Designing an antibody Fv against a Pseudomonas DUF1652 protein

A histidine in the proline-containing tail of the target, a DUF1652 domain-containing protein from Pseudomonas, meets both chains of the starting antibody. The rest of the site spans that tail, part of a helix, and neighbouring strands with their connecting loop.

Target sequence: MFLSALELRNIIESSFLPKRCQCTLTPELSMTIKVYSDRETDHLDLIKTGIDAKHLNGCREINELITELREDMQKRADVQPLHPDRKAL

Starting Fv: VH: QVQLVQSGAEVRKPGASVTVSCKTSGYTFTKHNIVWVRQAPGQGLEWMGVINPKSGETYFAQKFKGRVTLTRDTSTSTVFMELSSLRSDDTAIYYCARMYYIPIDDDPAELLTFWGQGTLVTVSS VL: DIVMTQSPLSLPVTPGEAASISCRSSQSLLLAPGVNLLDWYLQKPGQSPQLLIYLASERATGVPHRFSGSGSGTEFTLKISRVEAEDVGVYYCMQSYTTPTFGQGTKVEIK

This is the structural model for those sequences.
Amino acid sequence: MFLSALELRNIIESSFLPKRCQCTLTPELSMTIKVYSDRETDHLDLIKTGIDAKHLNGCREINELITELREDMQKRADVQPLHPDRKAL
Amino acid sequence: QVQLVQSGAEVRKPGASVTVSCKTSGYTFTKHNIVWVRQAPGQGLEWMGVINPKSGETYFAQKFKGRVTLTRDTSTSTVFMELSSLRSDDTAIYYCARMYYIPIDDDPAELLTFWGQGTLVTVSS
Amino acid sequence: DIVMTQSPLSLPVTPGEAASISCRSSQSLLLAPGVNLLDWYLQKPGQSPQLLIYLASERATGVPHRFSGSGSGTEFTLKISRVEAEDVGVYYCMQSYTTPTFGQGTKVEIK
């Protein structure tokens, strides 16, 4: 079953309610998902980039993505990296 | 309610050391990194370094490596910044700030969402 | 280190007037498509800094909608659509792509 870009975005974004979720696509069908906190003292919960929307064709694939994102959001509370060692160019 | 309360103003002579404390409350101390930023009189903000209060690991801006020590006491939810070999150009207001972490894939965004009130350190002969 | 350059350094405004502050970085702050590691802070007179905008365009919690951020790569802009008296202070951009560094600050004041 094929989903339109709008249908795909609506499904993903509604899966995180009451949290706001913003799903955007590039012309290459690379998806970025931002999930916002529903707490007044907090900000974004996470951002995932580089998601291949060409392969989000059915309920299984979409549910697997949503499950992975929810697991990542849950793990977030236990992760506190220091500053990444990226070099100036 | 999240609060970062810093120790009071300090006066030191060149060559001495100073320690500024940052007592936190209203959240789980070990779940947020603490960043130190300073501001010389009439000047802009300068990022100094960060401590992970759970592990004790630290990272410093190059300018401050070797002179700044960051430590913590988990039993009092307090972070300490020690600056050694003080010079007159170390006169500044020193701030602690709580970092808010956002994962972007495997990389962090690092937001300074709660700040202490600042501590004036004056270095004069 | 990445050098952050703000302009103007001083910005006198009349209340109700729009204001625009520019921030340029010595290298790209683009981490991923649509994701730039550039934040804006406001330091009101006699106060500690406060977060206004993060990731170039996201408003921090409680920040009025008259504040907006934009830009990508090496050039970023903070806009205040209608300046109010409580908006006076010094605005700083900060990058966290490498060891964080701030711009020099832009002092916004009522003329």

All structures and outcomes here come from computation, not from measured binding. Numbering runs sequentially along each chain, not by an antibody scheme. Antibody residues are marked heavy-chain or light-chain, and unmarked ones, such as that histidine, His83, are the target's. Each design is built on and compared with the best so far, called the reference.

1. Heavy-chain Pro108 in CDR-H3 rests against the target's Pro81 and Pro84. What does Pro108Trp do? Prediction: The edit is expected to help, and it enters the reference. Tryptophan keeps both proline contacts and adds a hydrogen bond from its backbone to Arg86. Its broad aromatic face probably suits the proline rings.

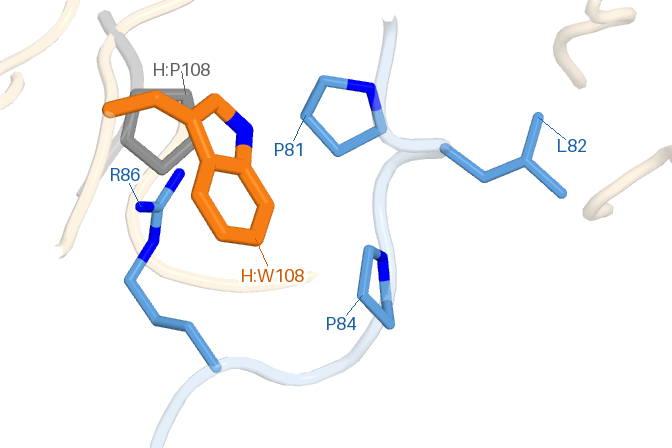
Heavy-chain Pro108Trp, with the old side chain in gray, the new one in orange, and target Pro81, Leu82, Pro84 and Arg86 in blue. The close-ups each come from a single predicted structure, whose polar contacts are dashed; the description keeps to bonds found in a majority of the models.

2. Heavy-chain Tyr101 in CDR-H3 lies against Arg76 and Pro81. How does Tyr101Trp fare? Prediction: It is predicted to be harmless, and the reference stands. Tryptophan keeps those contacts, reaches Gln80 and hydrogen-bonds through its backbone to Arg76. Either aromatic ring seems adequate here.

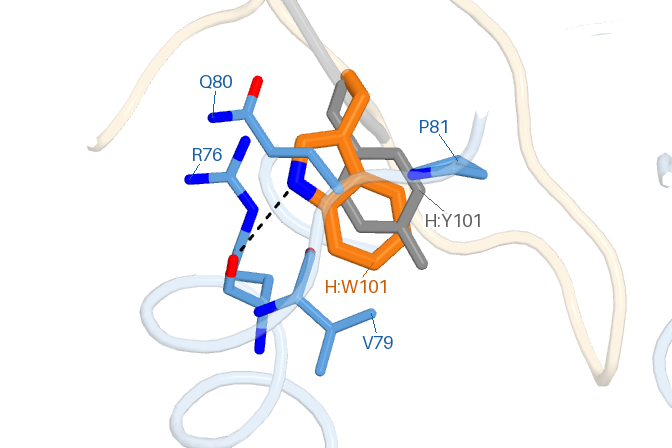
Heavy-chain Tyr101Trp with target Arg76, Val79, Gln80 and Pro81.

3. Heavy-chain Thr58 in CDR-H2 only grazes Leu82. What follows from Thr58Ile? Prediction: The predicted effect is neutral, so the edit is left behind. Isoleucine also just brushes Leu82, probably too lightly for its hydrophobicity to matter.

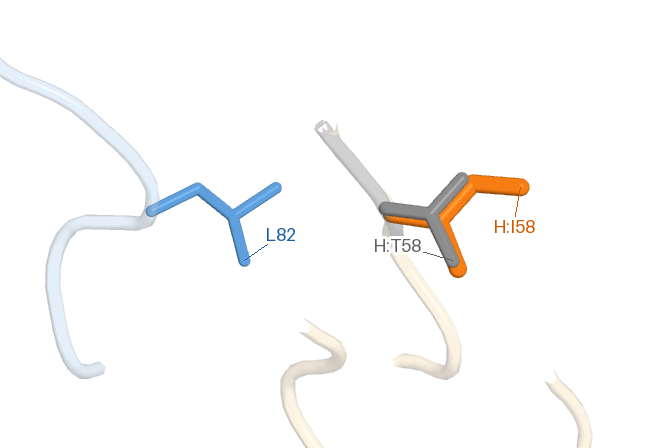
Heavy-chain Thr58Ile with target Leu82.

4. Heavy-chain Asp105 in CDR-H3 pairs backbone to backbone with Ile47 and hydrogen-bonds to Thr49, which light-chain Pro33 in CDR-L1 hardly reaches. What of heavy-chain Asp105Gln + light-chain Pro33Gln? Prediction: The design is predicted to bind more weakly and is dropped. Both glutamines hydrogen-bond to Thr49, and the heavy-chain one touches Lys48, but its pairing with Ile47 is gone. A looser hold on that strand may be the cost, though neither edit is tested alone.

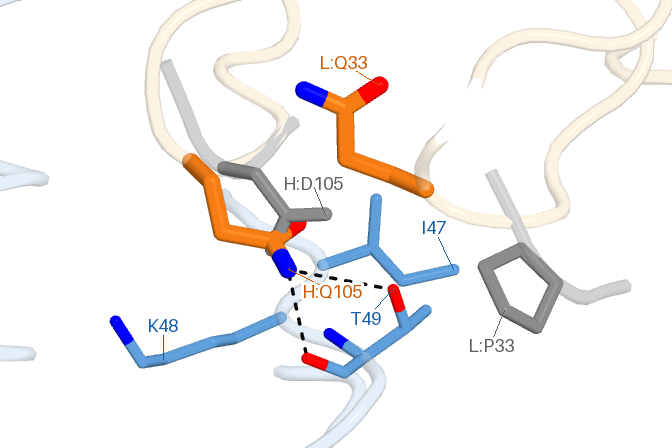
Heavy-chain Asp105Gln + light-chain Pro33Gln with target Ile47, Lys48 and Thr49.

5. Heavy-chain Asn33 in CDR-H1 hydrogen-bonds to the Pro81 backbone, while heavy-chain Trp108 covers Pro81 and Pro84. What happens with Asn33Gly + Trp108Phe? Prediction: Binding is expected to stay about level, and the reference holds. Glycine makes no lasting contact, while phenylalanine keeps the prolines and adds His83. The asparagine's bond may be dispensable, or the edits may offset each other.

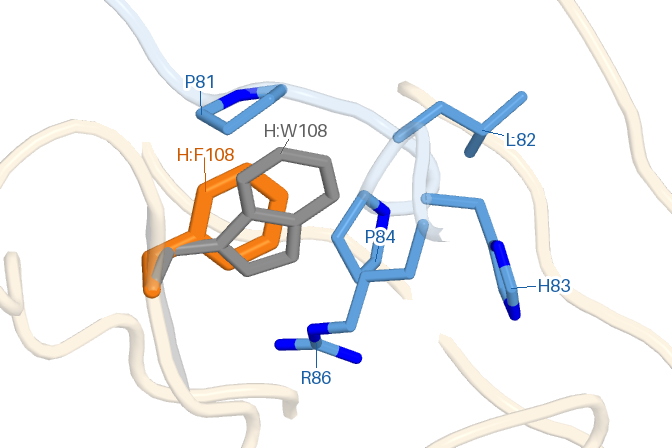
Heavy-chain Trp108Phe with target Pro81, His83, Pro84 and Arg86.

6. Heavy-chain Ile102 in CDR-H3 leans on Leu44. Does Ile102Thr matter? Prediction: It is expected neither to help nor to hurt, and is not kept. Threonine still touches Leu44 and also hydrogen-bonds to its backbone, perhaps making up for the smaller nonpolar surface.

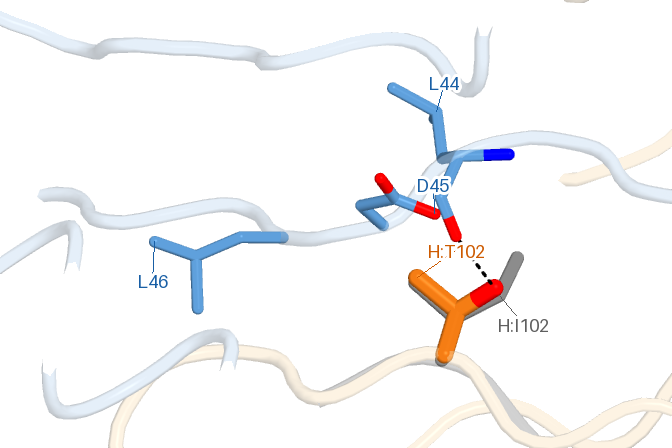
Heavy-chain Ile102Thr with target Leu44, Asp45 and Leu46.

7. Heavy-chain Tyr101 contacts Arg76 and Pro81, and the backbone of light-chain Ser96 in CDR-L3 hydrogen-bonds to Arg86. How does heavy-chain Tyr101Trp + light-chain Ser96Asn compare? Prediction: The pair is predicted to be harmless, leaving the reference unchanged. Tryptophan gains hydrogen bonds with Arg76 and contact with Gln80, to no evident benefit. Asparagine preserves the Arg86 bond, presumably because it needs only the backbone.

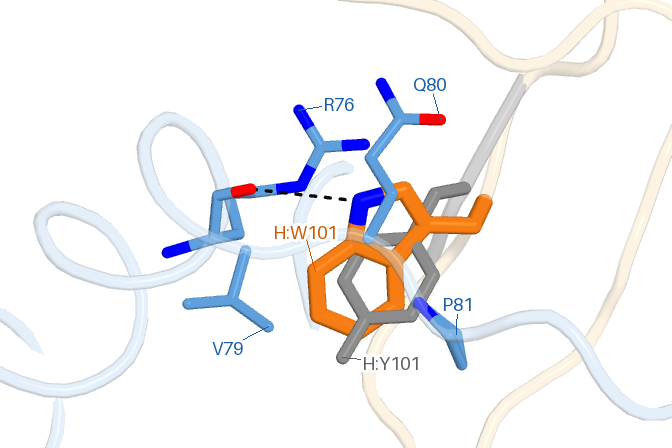
Heavy-chain Tyr101Trp beside target Arg76, Val79, Gln80 and Pro81.

8. Heavy-chain Asp106 in CDR-H3 has no consistent target partner, and light-chain Thr99 in CDR-L3 skims His83. What comes of heavy-chain Asp106Val + light-chain Thr99Asp? Prediction: Together they are predicted to stabilize the complex, and both are carried forward. The new aspartate hydrogen-bonds to His83, a natural partner for a carboxylate, while valine stays unengaged. That bond is a plausible cause, but valine could also contribute by altering the loop's shape or charge.

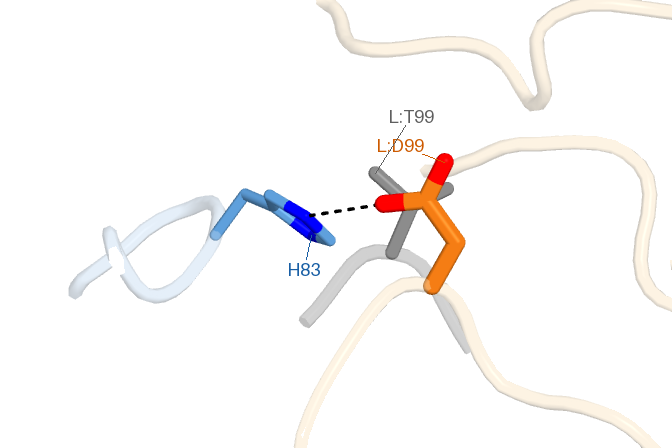
Light-chain Thr99Asp with target His83.

9. Light-chain Ser96 still holds Arg86 through its backbone. What does Ser96Asn do alone? Prediction: Predicted binding is essentially unchanged, so serine stays. The same backbone bond forms, suggesting that the choice between these small polar side chains matters little.

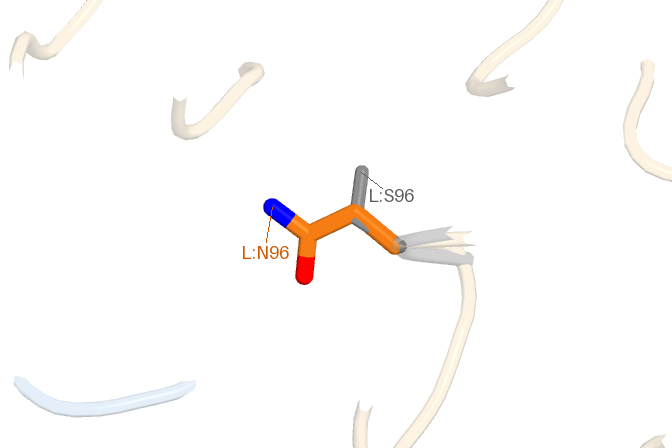
Light-chain Ser96Asn, with no target residue near enough to show.

10. Heavy-chain Asn52 in CDR-H2 hydrogen-bonds to the Gln80 backbone, and heavy-chain Asp107 in CDR-H3 forms a salt bridge with Arg86. What is the effect of Asn52Arg + Asp107Asn? Prediction: The predicted effect is neutral, and neither edit is kept. The antibody shifts on the target, and arginine reaches Ala77, Asp78 and Leu82 while retaining the Gln80 bond. The new asparagine touches Arg86 and bonds to the Lys87 backbone. These gains may balance the lost salt bridge.

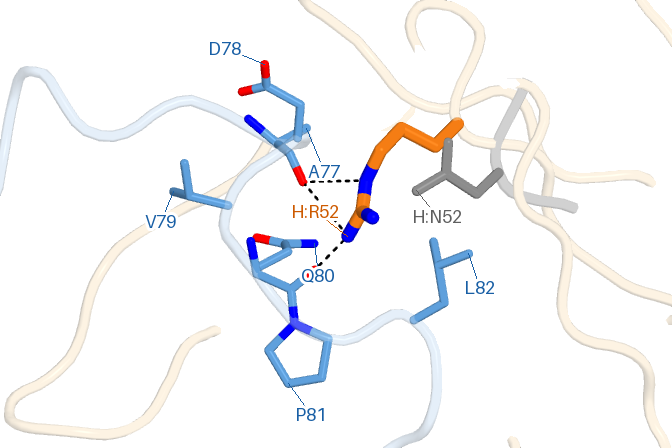
Heavy-chain Asn52Arg with the target stretch from Ala77 to Leu82.

11. Heavy-chain Tyr100 in CDR-H3 sits against Asp42 and His43 and hydrogen-bonds to the backbones of His43 and Leu44. Light-chain Leu31 in CDR-L1 contacts Arg86. What about heavy-chain Tyr100Phe + light-chain Leu31Ile? Prediction: The pair is expected to hurt badly and is discarded. Phenylalanine retains only the packing against His43, and isoleucine scarcely meets Arg86. Losing the hydroxyl that anchors the target's loop is the likeliest cause, although the light-chain edit may share the blame.

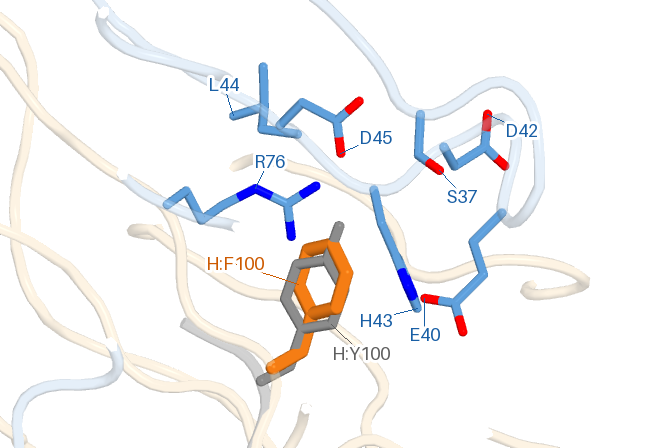
Heavy-chain Tyr100Phe with target residues including Asp42, His43, Leu44 and Asp45.

12. Heavy-chain Asn33 touches Gln80 and hydrogen-bonds to the Pro81 backbone. How does Asn33Leu turn out? Prediction: It is predicted to destabilize the complex greatly, so asparagine remains. Leucine contacts Gln80 and Leu82 without that bond, and heavy-chain Tyr59 loses its contact with Leu82. Glycine also lacks the bond yet is tolerated within design 5, so the trouble may be branched, nonpolar bulk in a tight polar spot.

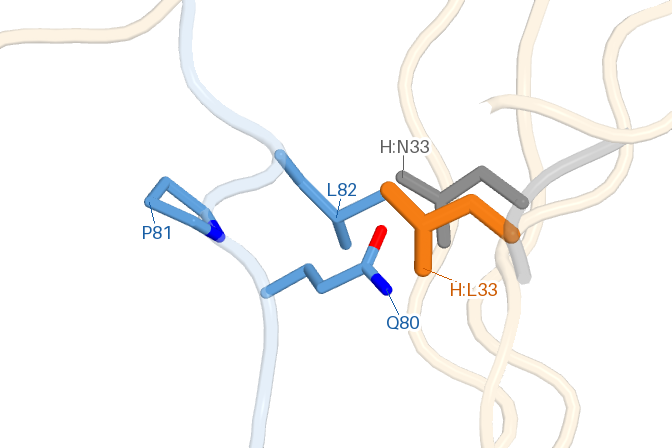
Heavy-chain Asn33Leu with target Gln80, Pro81 and Leu82.

13. In CDR-H3, heavy-chain Tyr101 meets Arg76 and Pro81, heavy-chain Pro103 touches Leu46 and Arg76 and pairs with the Ile47 backbone, and heavy-chain Ile104 rests on Ile47. What does Tyr101Trp + Pro103Leu + Ile104Val do? Prediction: This design is predicted to bind more tightly and becomes the reference. Tryptophan adds packing and a hydrogen bond at Val79, while valine largely lets go of Ile47. Leucine lies against Asp72 and Arg76 and pairs backbone to backbone with both Asp45 and Ile47. Replacing proline frees a backbone NH, which plausibly extends the strand pairing. Tryptophan alone makes no difference in design 2, but each edit's share here is unresolved.

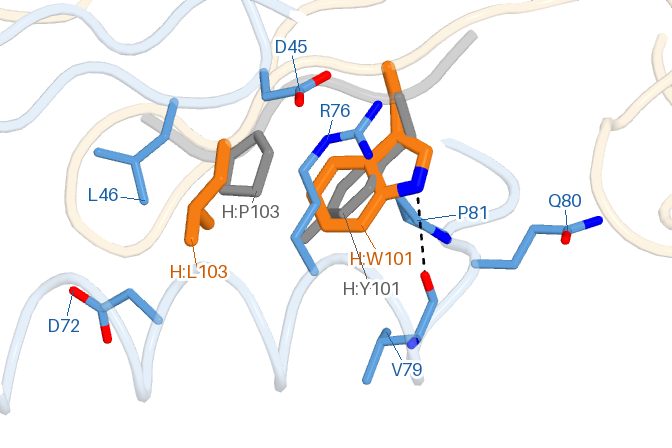
Heavy-chain Pro103Leu + Tyr101Trp with target Asp45, Leu46, Asp72, Arg76, Val79 and Pro81.

14. Heavy-chain Glu110 in CDR-H3 only brushes His83 and Pro84, as light-chain Leu55 in CDR-L2 does Leu44 and Ile47. What results from heavy-chain Glu110Met + light-chain Leu55Met? Prediction: The edits are predicted to be harmless but are not adopted. The heavy-chain methionine grazes Pro84, and the light-chain one settles against Ile47. Both positions appear peripheral.

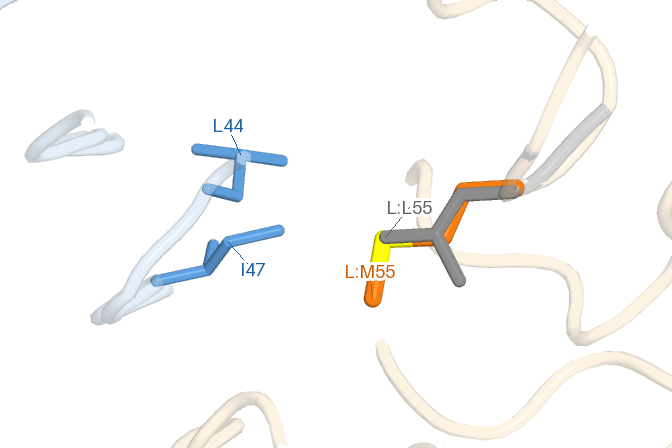
Light-chain Leu55Met with target Leu44 and Ile47.

15. Heavy-chain Tyr27 in CDR-H1 skims Glu40, and heavy-chain Leu103 links the target's strand to Asp72 and Arg76. Light-chain Tyr54, in the framework, lies against His43 and Leu44 and hydrogen-bonds to the Leu44 backbone. How does heavy-chain Tyr27Val + heavy-chain Leu103Val + light-chain Tyr54Asn fare? Prediction: The predicted effect is negative, and the reference stands. Heavy-chain Val103 keeps the strand pairing and trades Asp72 for Leu46, while the other new residues make no sustained contact. Loss of the framework tyrosine is a reasonable suspect, though it is not isolated.

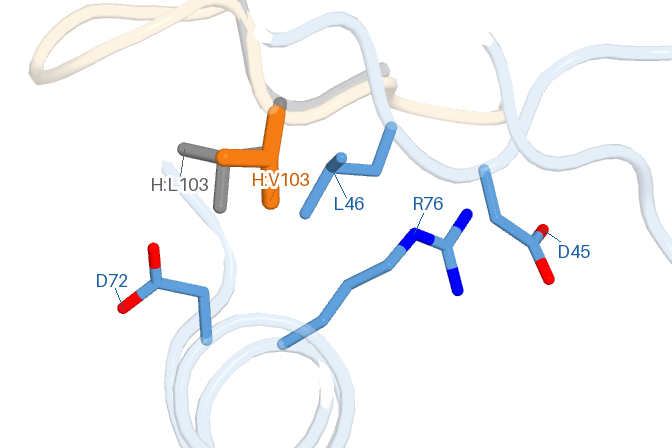
Heavy-chain Leu103Val with target Asp45, Leu46, Asp72 and Arg76.

16. Light-chain Val35 in CDR-L1 touches Ile47, and light-chain Tyr54 holds His43 and Leu44. What happens with Val35Met + Tyr54Met? Prediction: The design is predicted to bind far more weakly and is set aside. Light-chain Met35 keeps the Ile47 contact, but light-chain Met54 only grazes Asp42 and Leu44, and nearby CDR-L2 contacts with that loop fall away. Together with design 15, this suggests that the tyrosine's ring and hydroxyl are hard to replace, although the accompanying edits may contribute.

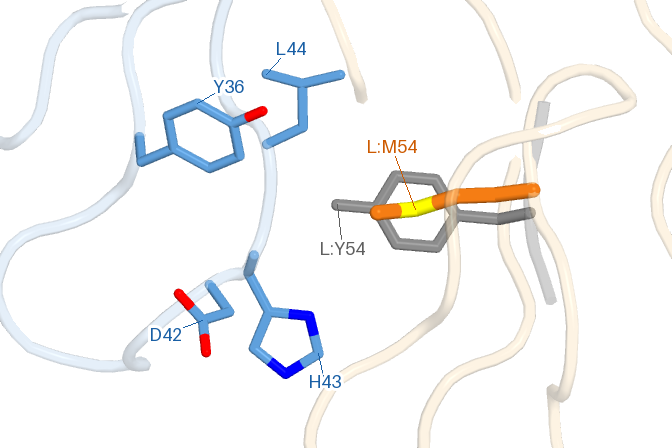
Light-chain Tyr54Met with target Tyr36, Asp42, His43 and Leu44.

The best overall is design 13, which has a confidently modelled interface and is predicted to bind far more tightly than the start. It carries heavy-chain Tyr101Trp + Pro103Leu + Ile104Val + Asp106Val + Pro108Trp and light-chain Thr99Asp.

Final Fv: VH: QVQLVQSGAEVRKPGASVTVSCKTSGYTFTKHNIVWVRQAPGQGLEWMGVINPKSGETYFAQKFKGRVTLTRDTSTSTVFMELSSLRSDDTAIYYCARMYWILVDVDWAELLTFWGQGTLVTVSS VL: DIVMTQSPLSLPVTPGEAASISCRSSQSLLLAPGVNLLDWYLQKPGQSPQLLIYLASERATGVPHRFSGSGSGTEFTLKISRVEAEDVGVYYCMQSYTDPTFGQGTKVEIK

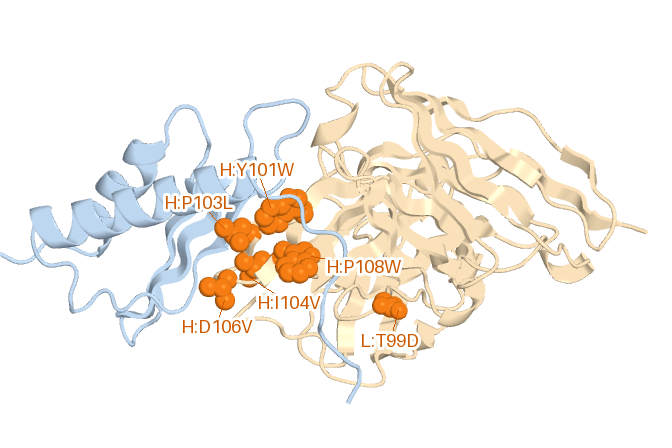
The whole final complex, with the target in pale blue, the antibody in pale orange, and side chains that differ from the start as orange spheres.

The predictions favor a CDR-H3 that pairs with the target's strand at Asp45 and Ile47, with leucine at heavy-chain 103 and aspartate at heavy-chain 105. They also favor aromatic rings at heavy-chain 108, over Pro81 and Pro84, and at heavy-chain 101, against Arg76. The His43 and Leu44 patch appears best served by tyrosines at heavy-chain 100 and light-chain 54, which both pack and hydrogen-bond. Aspartate at light-chain 99 is favored jointly with valine at heavy-chain 106, although its His83 bond is not evident in the final model. The changes to avoid, on these predictions, are replacing either tyrosine, putting leucine-like bulk at heavy-chain 33, and disturbing the backbone pairing with Ile47.